Recognizing a site rich in β-strands means solving two chemical problems at once: backbone amides and carbonyls need hydrogen-bond partners, while the greasy side chains beside them need cover from water. Here such a site, bordered by charged residues, belongs to the ATP-binding protein of an energy-coupling factor ABC transporter from Micrococcaceae, and the binder is a 71-residue miniprotein. All structures are computed, and each effect comes from comparing predicted interfaces, with nothing measured.

Target sequence: MPTVAEDIDLSLRRAAAVEGSALSGEQRLERIRELLRERGLEHLENQSVFTLSGGEKQLAALTSVLAARPQILLLDEPTTLLDLRNRARLLKHLESLDQMLVLSTHDLDLAASCDEAVIIHDGRLLAQGDAGQLVQQYRTWCAEGFPNEGASEDPDSSGGAHGR

Starting binder: MRAEVEELPRGVRLRIPFGNYELVIDFEGDDVRVRVIDLDDPDDTIEASWENSGLPVPRSESRRRFAILDP

A model of the two together, with the target as the first chain:
């Protein structure tokens, strides 16, 4: 299918259509290269999205979403497939954004870097508040058990997740 | 500006204000439903995918980082 650059260009063009502001083809290419360089992905510019590794696909997909300059960014497990170097680059980039960011994660350092968090456990609200404090509380509950006791945090509890 | 949380029969609803909009996320089992409500025009509701999505609402200066653990 498309190259990494072509995928990002589609997002830039969609954003321009919504916002009513357009960049020339040369301006979009320069923007694409800047976005890729910021994330250490410049070597993938002309590579087919189909040939990317799982981590490369994750970073390219996030780059494409970010290219549209959304006001709210929704991220589901954004660091799961990343090696340590790419994870650090993503986290630094996310920290620099001025948009609202809502993310689900089990990456506790990422969660602790947020302003506010909620813990949803067994489909129920367990806690809400300052992200740093909640992450510390969550670590304690993972190690010692959750207060509701109705949840299975047993390592052998394979029936609660998809058989992946 | 704090998120509001309410319990649903099968899960949890988060209401997160963002400028003149409200982001509503329902976690019900494995189902996650995302809506954006324009508080100046509530009938104009935008649905979105939970996974790695951007929402095309008007630009706002509000910067917030909100984490959801163990959903």
């Amino acid at each position: 299918m498309p190259t990494v650059a072509e995928d990002i260009d589609l997002s830039l063009r969609r954003a321009a259509a919504v916002e009513g502001s357009a960049l020339s083809g040369e301006q979009r290419l320069e923007r694409i290269r800047e976005l890729l360089r910021e994330r250490g992905l410049e070597h993938l510019e002309n590579q087919s999205v189909f040939t990317l590794s799982g981590g490369e696909k994750q970073l390219a997909a996030l780059t494409s979403v970010l290219a549209a300059r959304p006001q709210i960014l929704l991220l589901d497990e954004p660091t799961t497939l990343l090696d340590l170097r790419n994870r650090a680059r993503l986290l630094k980039h996310l920290e620099s954004l001025d948009q609202m960011l809502v993310l689900s994660t089990h990456d506790l350092d990422l969660a602790a870097s947020c302003d506010e968090a909620v813990i949803i456990h067994d489909g129920r609200l367990l806690a809400q508040g300052d992200a740093g404090q909640l992450v510390q509380q969550y670590r304690t509950w993972c190690a010692e058990g959750f207060p509701n006791e109705g949840a299975s945090e047993d390592p052998d509890s394979s029936g609660g997740a998809h058989g992946r | 500006m704090r998120a509001e949380v309410e319990e649903l029969p099968r899960g949890v609803r988060l209401r997160i204000p963002f400028g003149n909009y409200e982001l509503v996320i329902d976690f019900e089992g494995d189902d996650v439903r995302v809506r954006v409500i324009d508080l100046d025009d509530p009938d104009d509701t935008i649905e979105a995918s939970w996974e790695n999505s951007g929402l095309p609402v008007p630009r706002s200066e509000s910067r917030r980082r909100f984490a959801i653990l163990d959903p």

The first round introduces P56->R into the starting binder and produces a predicted gain in binding. The loop proline has no lasting partner, whereas arginine forms a salt bridge with target E19 and hydrogen-bonds to the backbone of target A68 and R69. Its reach and charge probably explain the gain, and the change is kept.

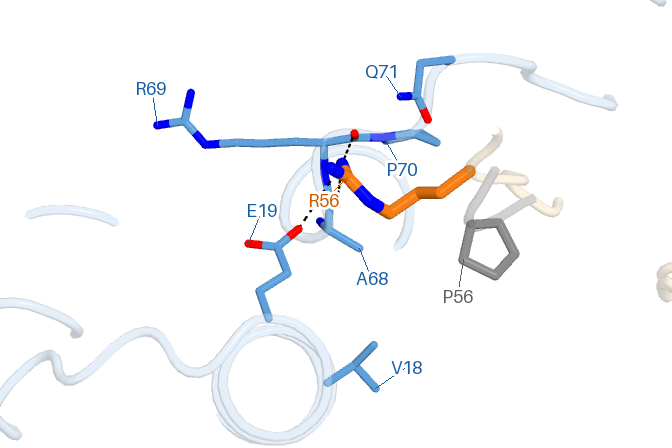
P56->R near target E19, A68 and R69, with the old side chain gray, the new one orange and target residues blue. In every panel, a dashed line is a polar contact in that particular model; the description keeps to bonds found in a majority of the models.

The model says L55->R + R56->I + R65->Q + A67->K greatly weakens the interface relative to the best design so far. The binder docks differently, losing the new salt bridge and the backbone pairing at positions 55, 65 and 67. No single change can be blamed.

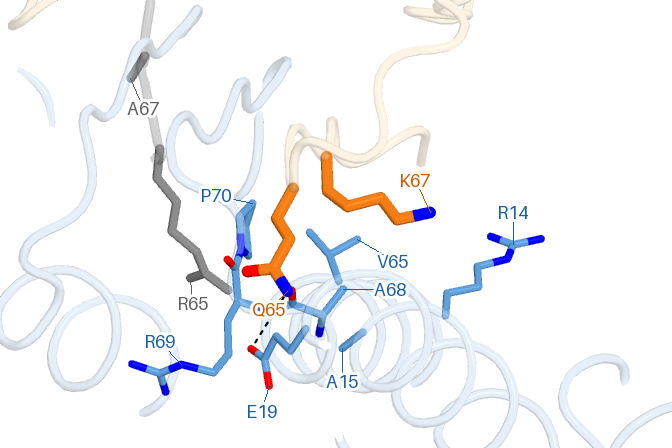
R65->Q + A67->K near target V65, A68 and P70, with the old binder laid onto the new pose.

Against the target, V57->P is predicted to perform far worse than the best design so far. Both loop residues touch target I72, but the backbone hydrogen bond to target Q71 disappears. Proline lacks an amide hydrogen and restricts the backbone, either of which could be responsible.

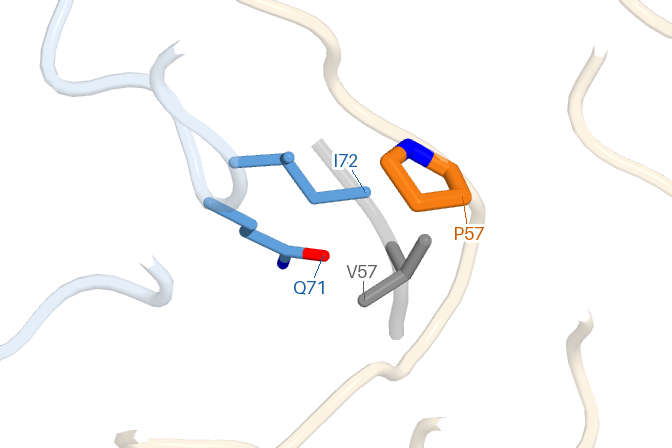
V57->P beside target Q71 and I72.

Predicted affinity for L55->I + R64->S + F66->Y + A67->V goes up. Backbone pairing survives at every changed position, although S64 gives up a salt bridge to target E116. V67, a good strand former, adds contact with target L103 and A117, and Y66 meets target M100 and V102. Snugger packing may contribute, but the credit belongs to the set, which is carried forward.

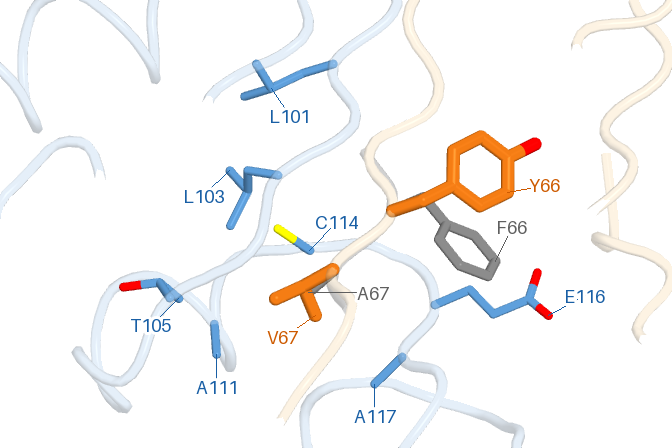
A67->V + F66->Y among target L101, L103, A111, C114 and A117.

In the modelled complex, R10->N + F18->I + E51->G + D70->L is affinity-enhancing. G51 removes a carboxylate close to target D76, plausibly easing repulsion, while L70 rests against target I120 and hydrogen-bonds through its backbone to target H106. I18 retains the contacts with target I72 and M100, and N10 only grazes the target. Their contributions cannot be separated, and all are kept.

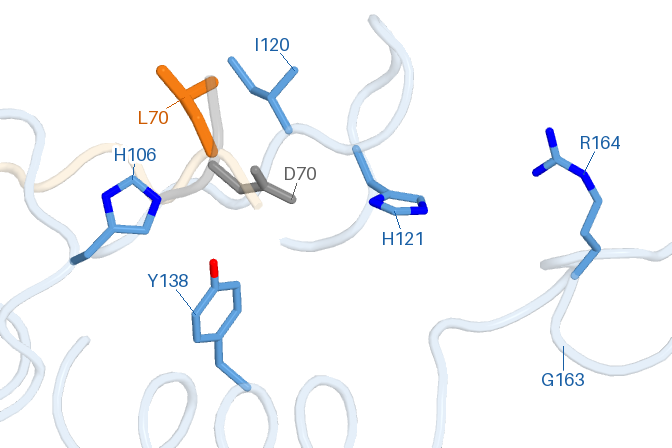
D70->L near target H106, I120 and Y138.

Introduced into the best design so far, R2->Y + R63->A + R65->Y + V67->R produces a large predicted loss in binding. The model cannot place this binder reliably. Removing the arginines that hold target backbone around L94 to L97 could be costly, as could putting a charge into V67's nonpolar pocket.

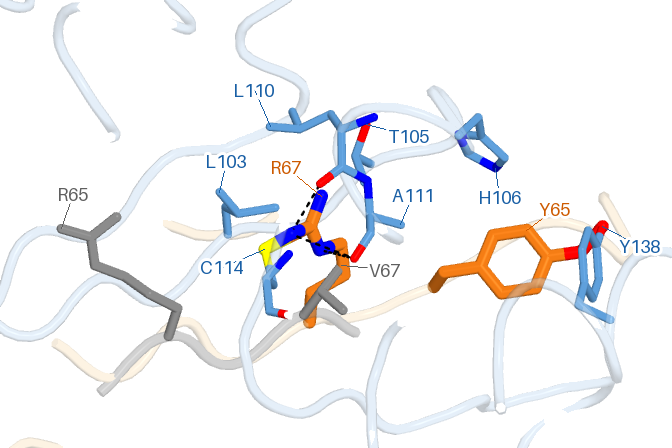
V67->R + R65->Y with target L103, A111 and C114.

According to the model, V67->Y alone sharply weakens the interface. The strand still pairs with target E116 and V118, and tyrosine even gains a hydrogen bond to the backbone of target T105, but contact with target L103 goes. The ring is probably too bulky for a pocket that suits valine.

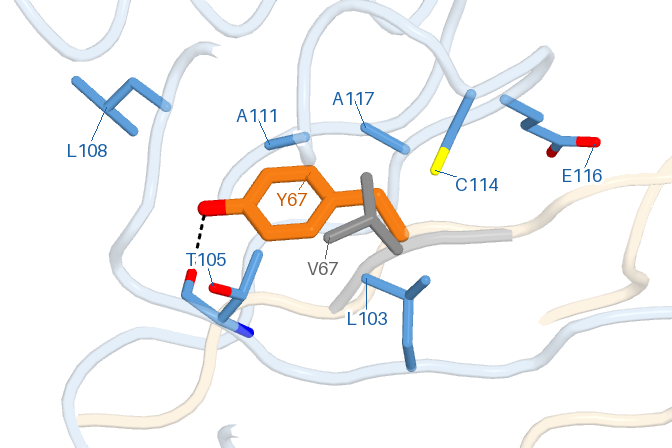
V67->Y among target L103, T105, A111 and C114.

The I18->E variant fares far worse in prediction than the best design so far. From its strand, isoleucine covers target I72 and M100, whereas glutamate finds no stable contact. A carboxylate is expensive to strip of water, and this greasy patch presumably offers nothing in return.

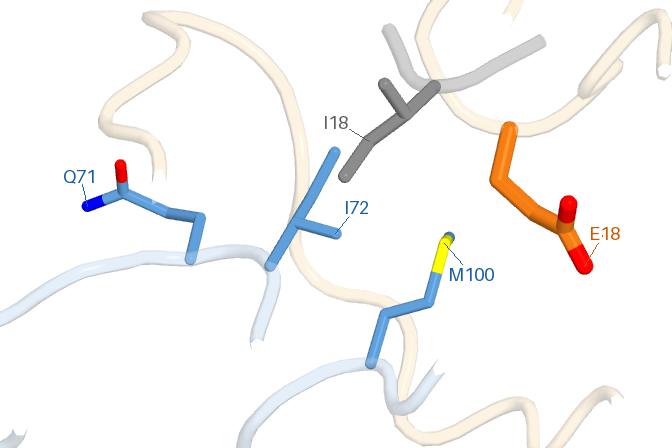
I18->E near target Q71, I72 and M100.

For S53->F + I55->Y + R65->Y + I68->S, predicted affinity drops steeply. The binder shifts, and these strand positions lose their backbone pairing with target Q71, I72, L74, L103, D115 and E116. Side chains can evidently decide whether main chains line up, though the culprit here is unclear.

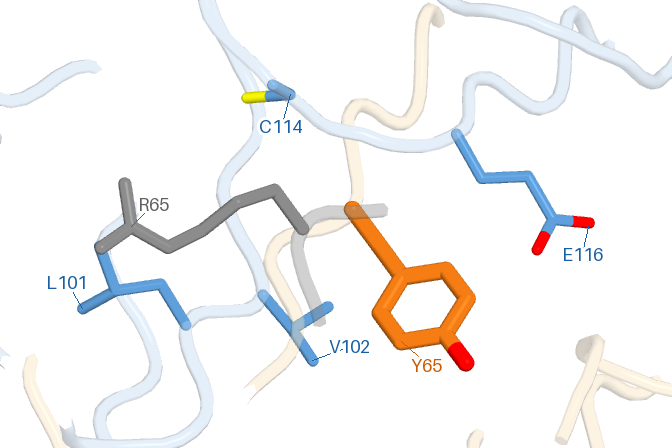
R65->Y near target L101, C114 and E116, with the old binder laid onto the new pose.

In complex with the target, S53->P + I55->V + R63->I + L69->T is computed to be strongly affinity-reducing, and no trustworthy arrangement emerges. Proline is a reasonable suspect, since binder S53 normally pairs its backbone with target L74. The set also removes R63's salt bridge to target D98 and shortens L69.

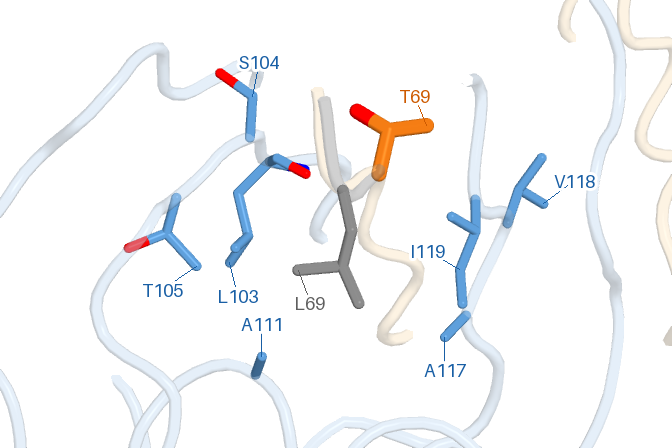
L69->T near target V118 and I119, with the variant laid onto the earlier pose.

Adding F27->W + G54->F + V67->M + I68->F to the best design so far brings a large loss in predicted binding. The local contacts do not explain it: M67 keeps valine's partners, and F54 gains packing against target V65, A68 and P70. Binder V5, E7 and L23 lose contacts elsewhere, so the extra bulk may disturb the overall fit.

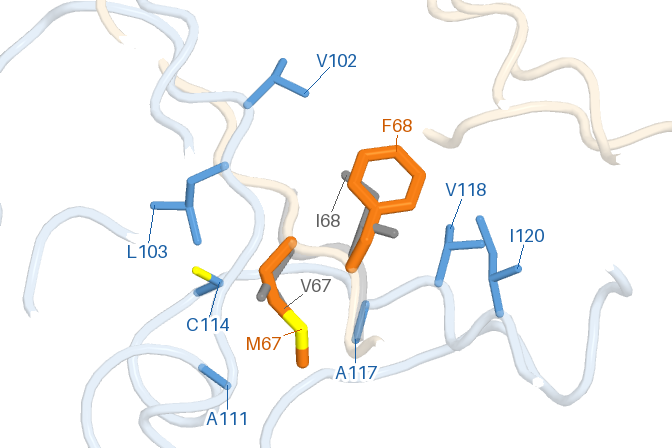
V67->M + I68->F among target L103, A111, V118 and I120.

The model finds that E7->R + R56->I + R65->I + Y66->F weakens the interface severely. Position 7 trades a salt bridge with target R124 for a like-charge encounter, and I56 loses the bridge to target E19. I65 preserves strand pairing but drops arginine's hydrogen bonds to target L94 and L97. These polar losses seem likelier causes than the conservative change at 66.

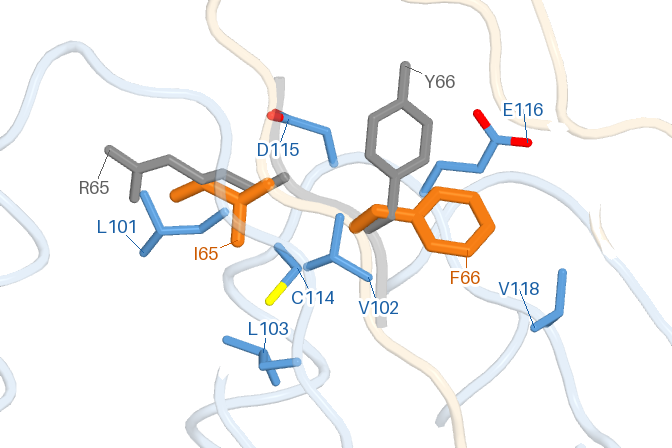
R65->I + Y66->F beside target L101, V102, C114 and E116.

Against the target, R56->Y + S60->R + R63->K + L69->E is expected to do far worse than the best design so far. Salt bridges to target E19 and D98 vanish, even though K63 remains positive. E69 also abandons leucine's nonpolar contacts with target I119 and Y138, along with the backbone pairing to target I120.

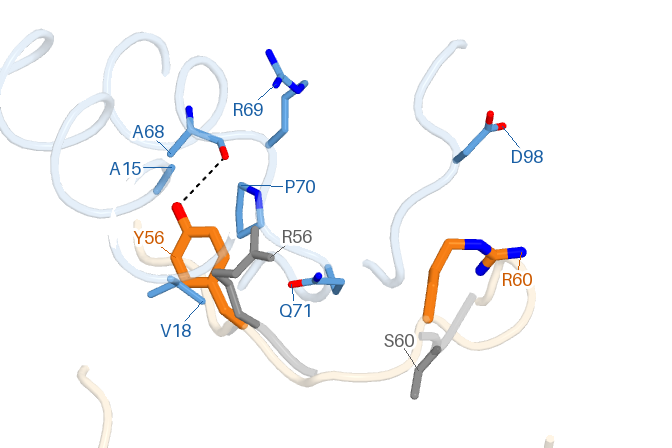
R56->Y + S60->R near target V18, A68, P70 and Q71.

Predicted affinity for N52->M stays about the same. On this strand, asparagine hydrogen-bonds to target Q58 and pairs with target L74, while methionine lies against target Q58, A61, L62 and L75. Packing apparently offsets the lost polar bonds, and the design retains N52.

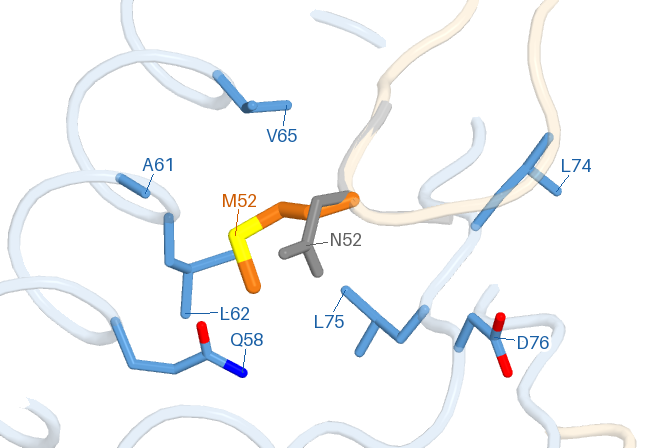
N52->M among target Q58, A61, L62 and L75.

For the modelled complex, R2->Y + L23->W + V34->F + W50->Y reduces affinity heavily, leaving the binder's placement uncertain. Binder L23, V34 and W50 ordinarily cover target I72, L74 and V102. Aromatic rings at 23 and 34 may overcrowd that layer, though this round cannot isolate them.

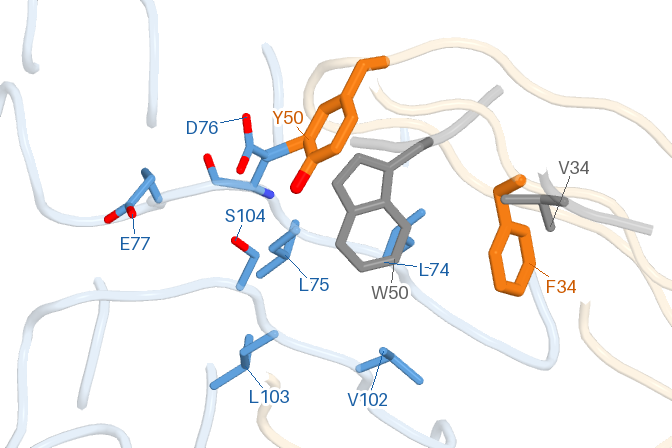
W50->Y + V34->F with target L74, D76, V102 and L103.

Put into the best design so far, E7->N + I16->T + V57->I + L69->V produces a predicted loss in binding. T16 and V69 keep the same partners with smaller side chains, but N7 loses the salt bridge to target R124 and I57 leaves target I72. Any of these could contribute.

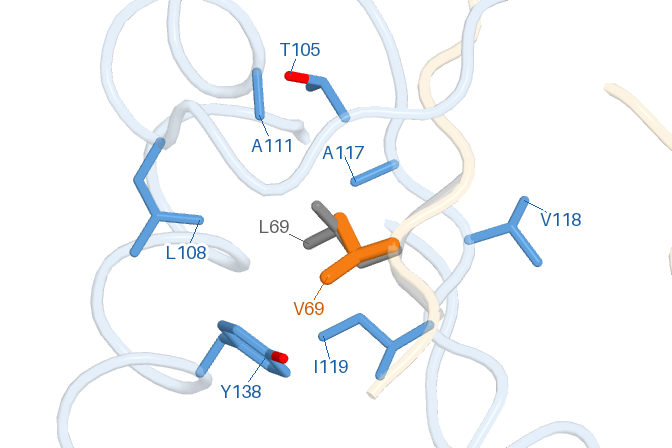
L69->V near target V118, I119 and Y138.

The model says V5->E + S62->A + R65->Q + I68->Y leaves the interface much weaker. The binder moves, so that position 68 pairs with target I72 instead of L103. Position 62 lets go of target M100, and Q65 merely brushes target Q71, suggesting that the original strand alignment is gone.

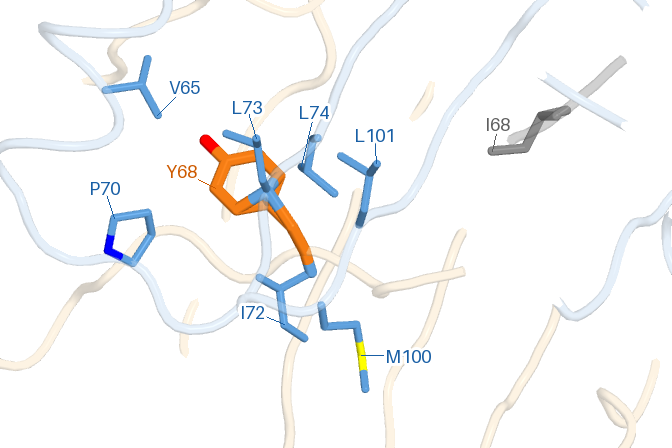
I68->Y near target V65, P70 and I72, with the old binder laid onto the new pose.

The W50->V variant is predicted to perform far worse than the best design so far. From its loop, tryptophan spans target L74, D76, V102 and L103, while valine holds none of them. It is probably too short to cover that surface.

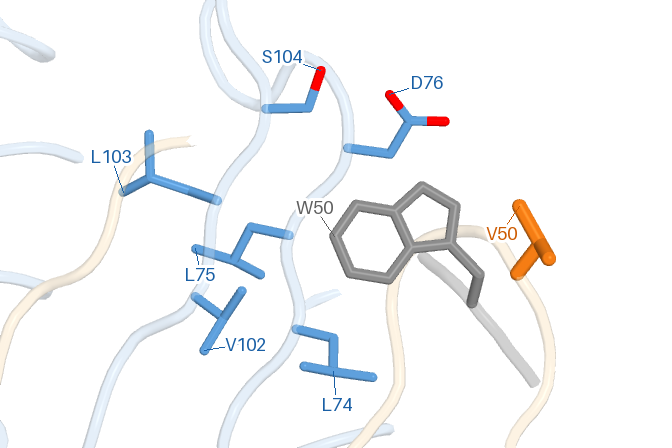
W50->V beside target L74, D76, V102 and L103.

The best design overall comes from the fifth round and carries R10->N + F18->I + E51->G + L55->I + P56->R + R64->S + F66->Y + A67->V + D70->L. It ranks far above the start, with a confidently predicted interface.

Final binder: MRAEVEELPNGVRLRIPIGNYELVIDFEGDDVRVRVIDLDDPDDTIEASWGNSGIRVPRSESRSRYVILLP

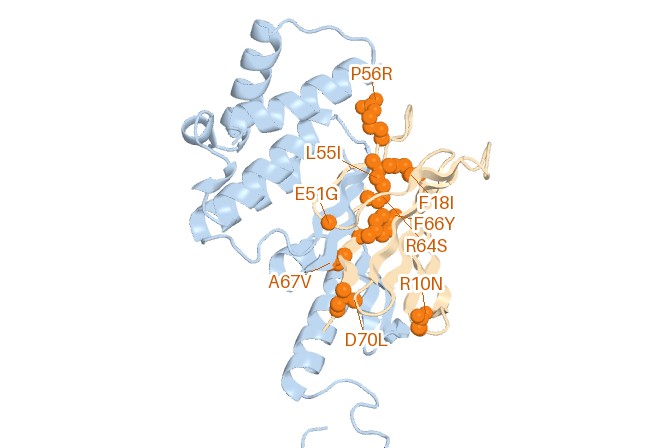
The final complex, with the target pale blue, the binder pale orange and side chains that differ from the start as orange spheres.

The predictions favor a binder built on backbone pairing: positions 52, 53 and 55 run along target Q71 to L74, and positions 64 to 69 engage target L101 to L103 and D115 to I120. Single changes support arginine at binder 56 facing target E19, valine over proline at 57, a hydrophobe at 18, tryptophan's broad ring at 50 and a compact nonpolar residue at 67. Position 52 accepts asparagine or methionine.

Grouped changes suggest, less firmly, keeping glutamate at binder 7, arginines at 63 and 65, and leucines at 69 and 70, with no acid at 51 beside target D76. The predictions disfavor proline where the backbone hydrogen-bonds, charges against greasy patches, and large rings where smaller side chains already fit.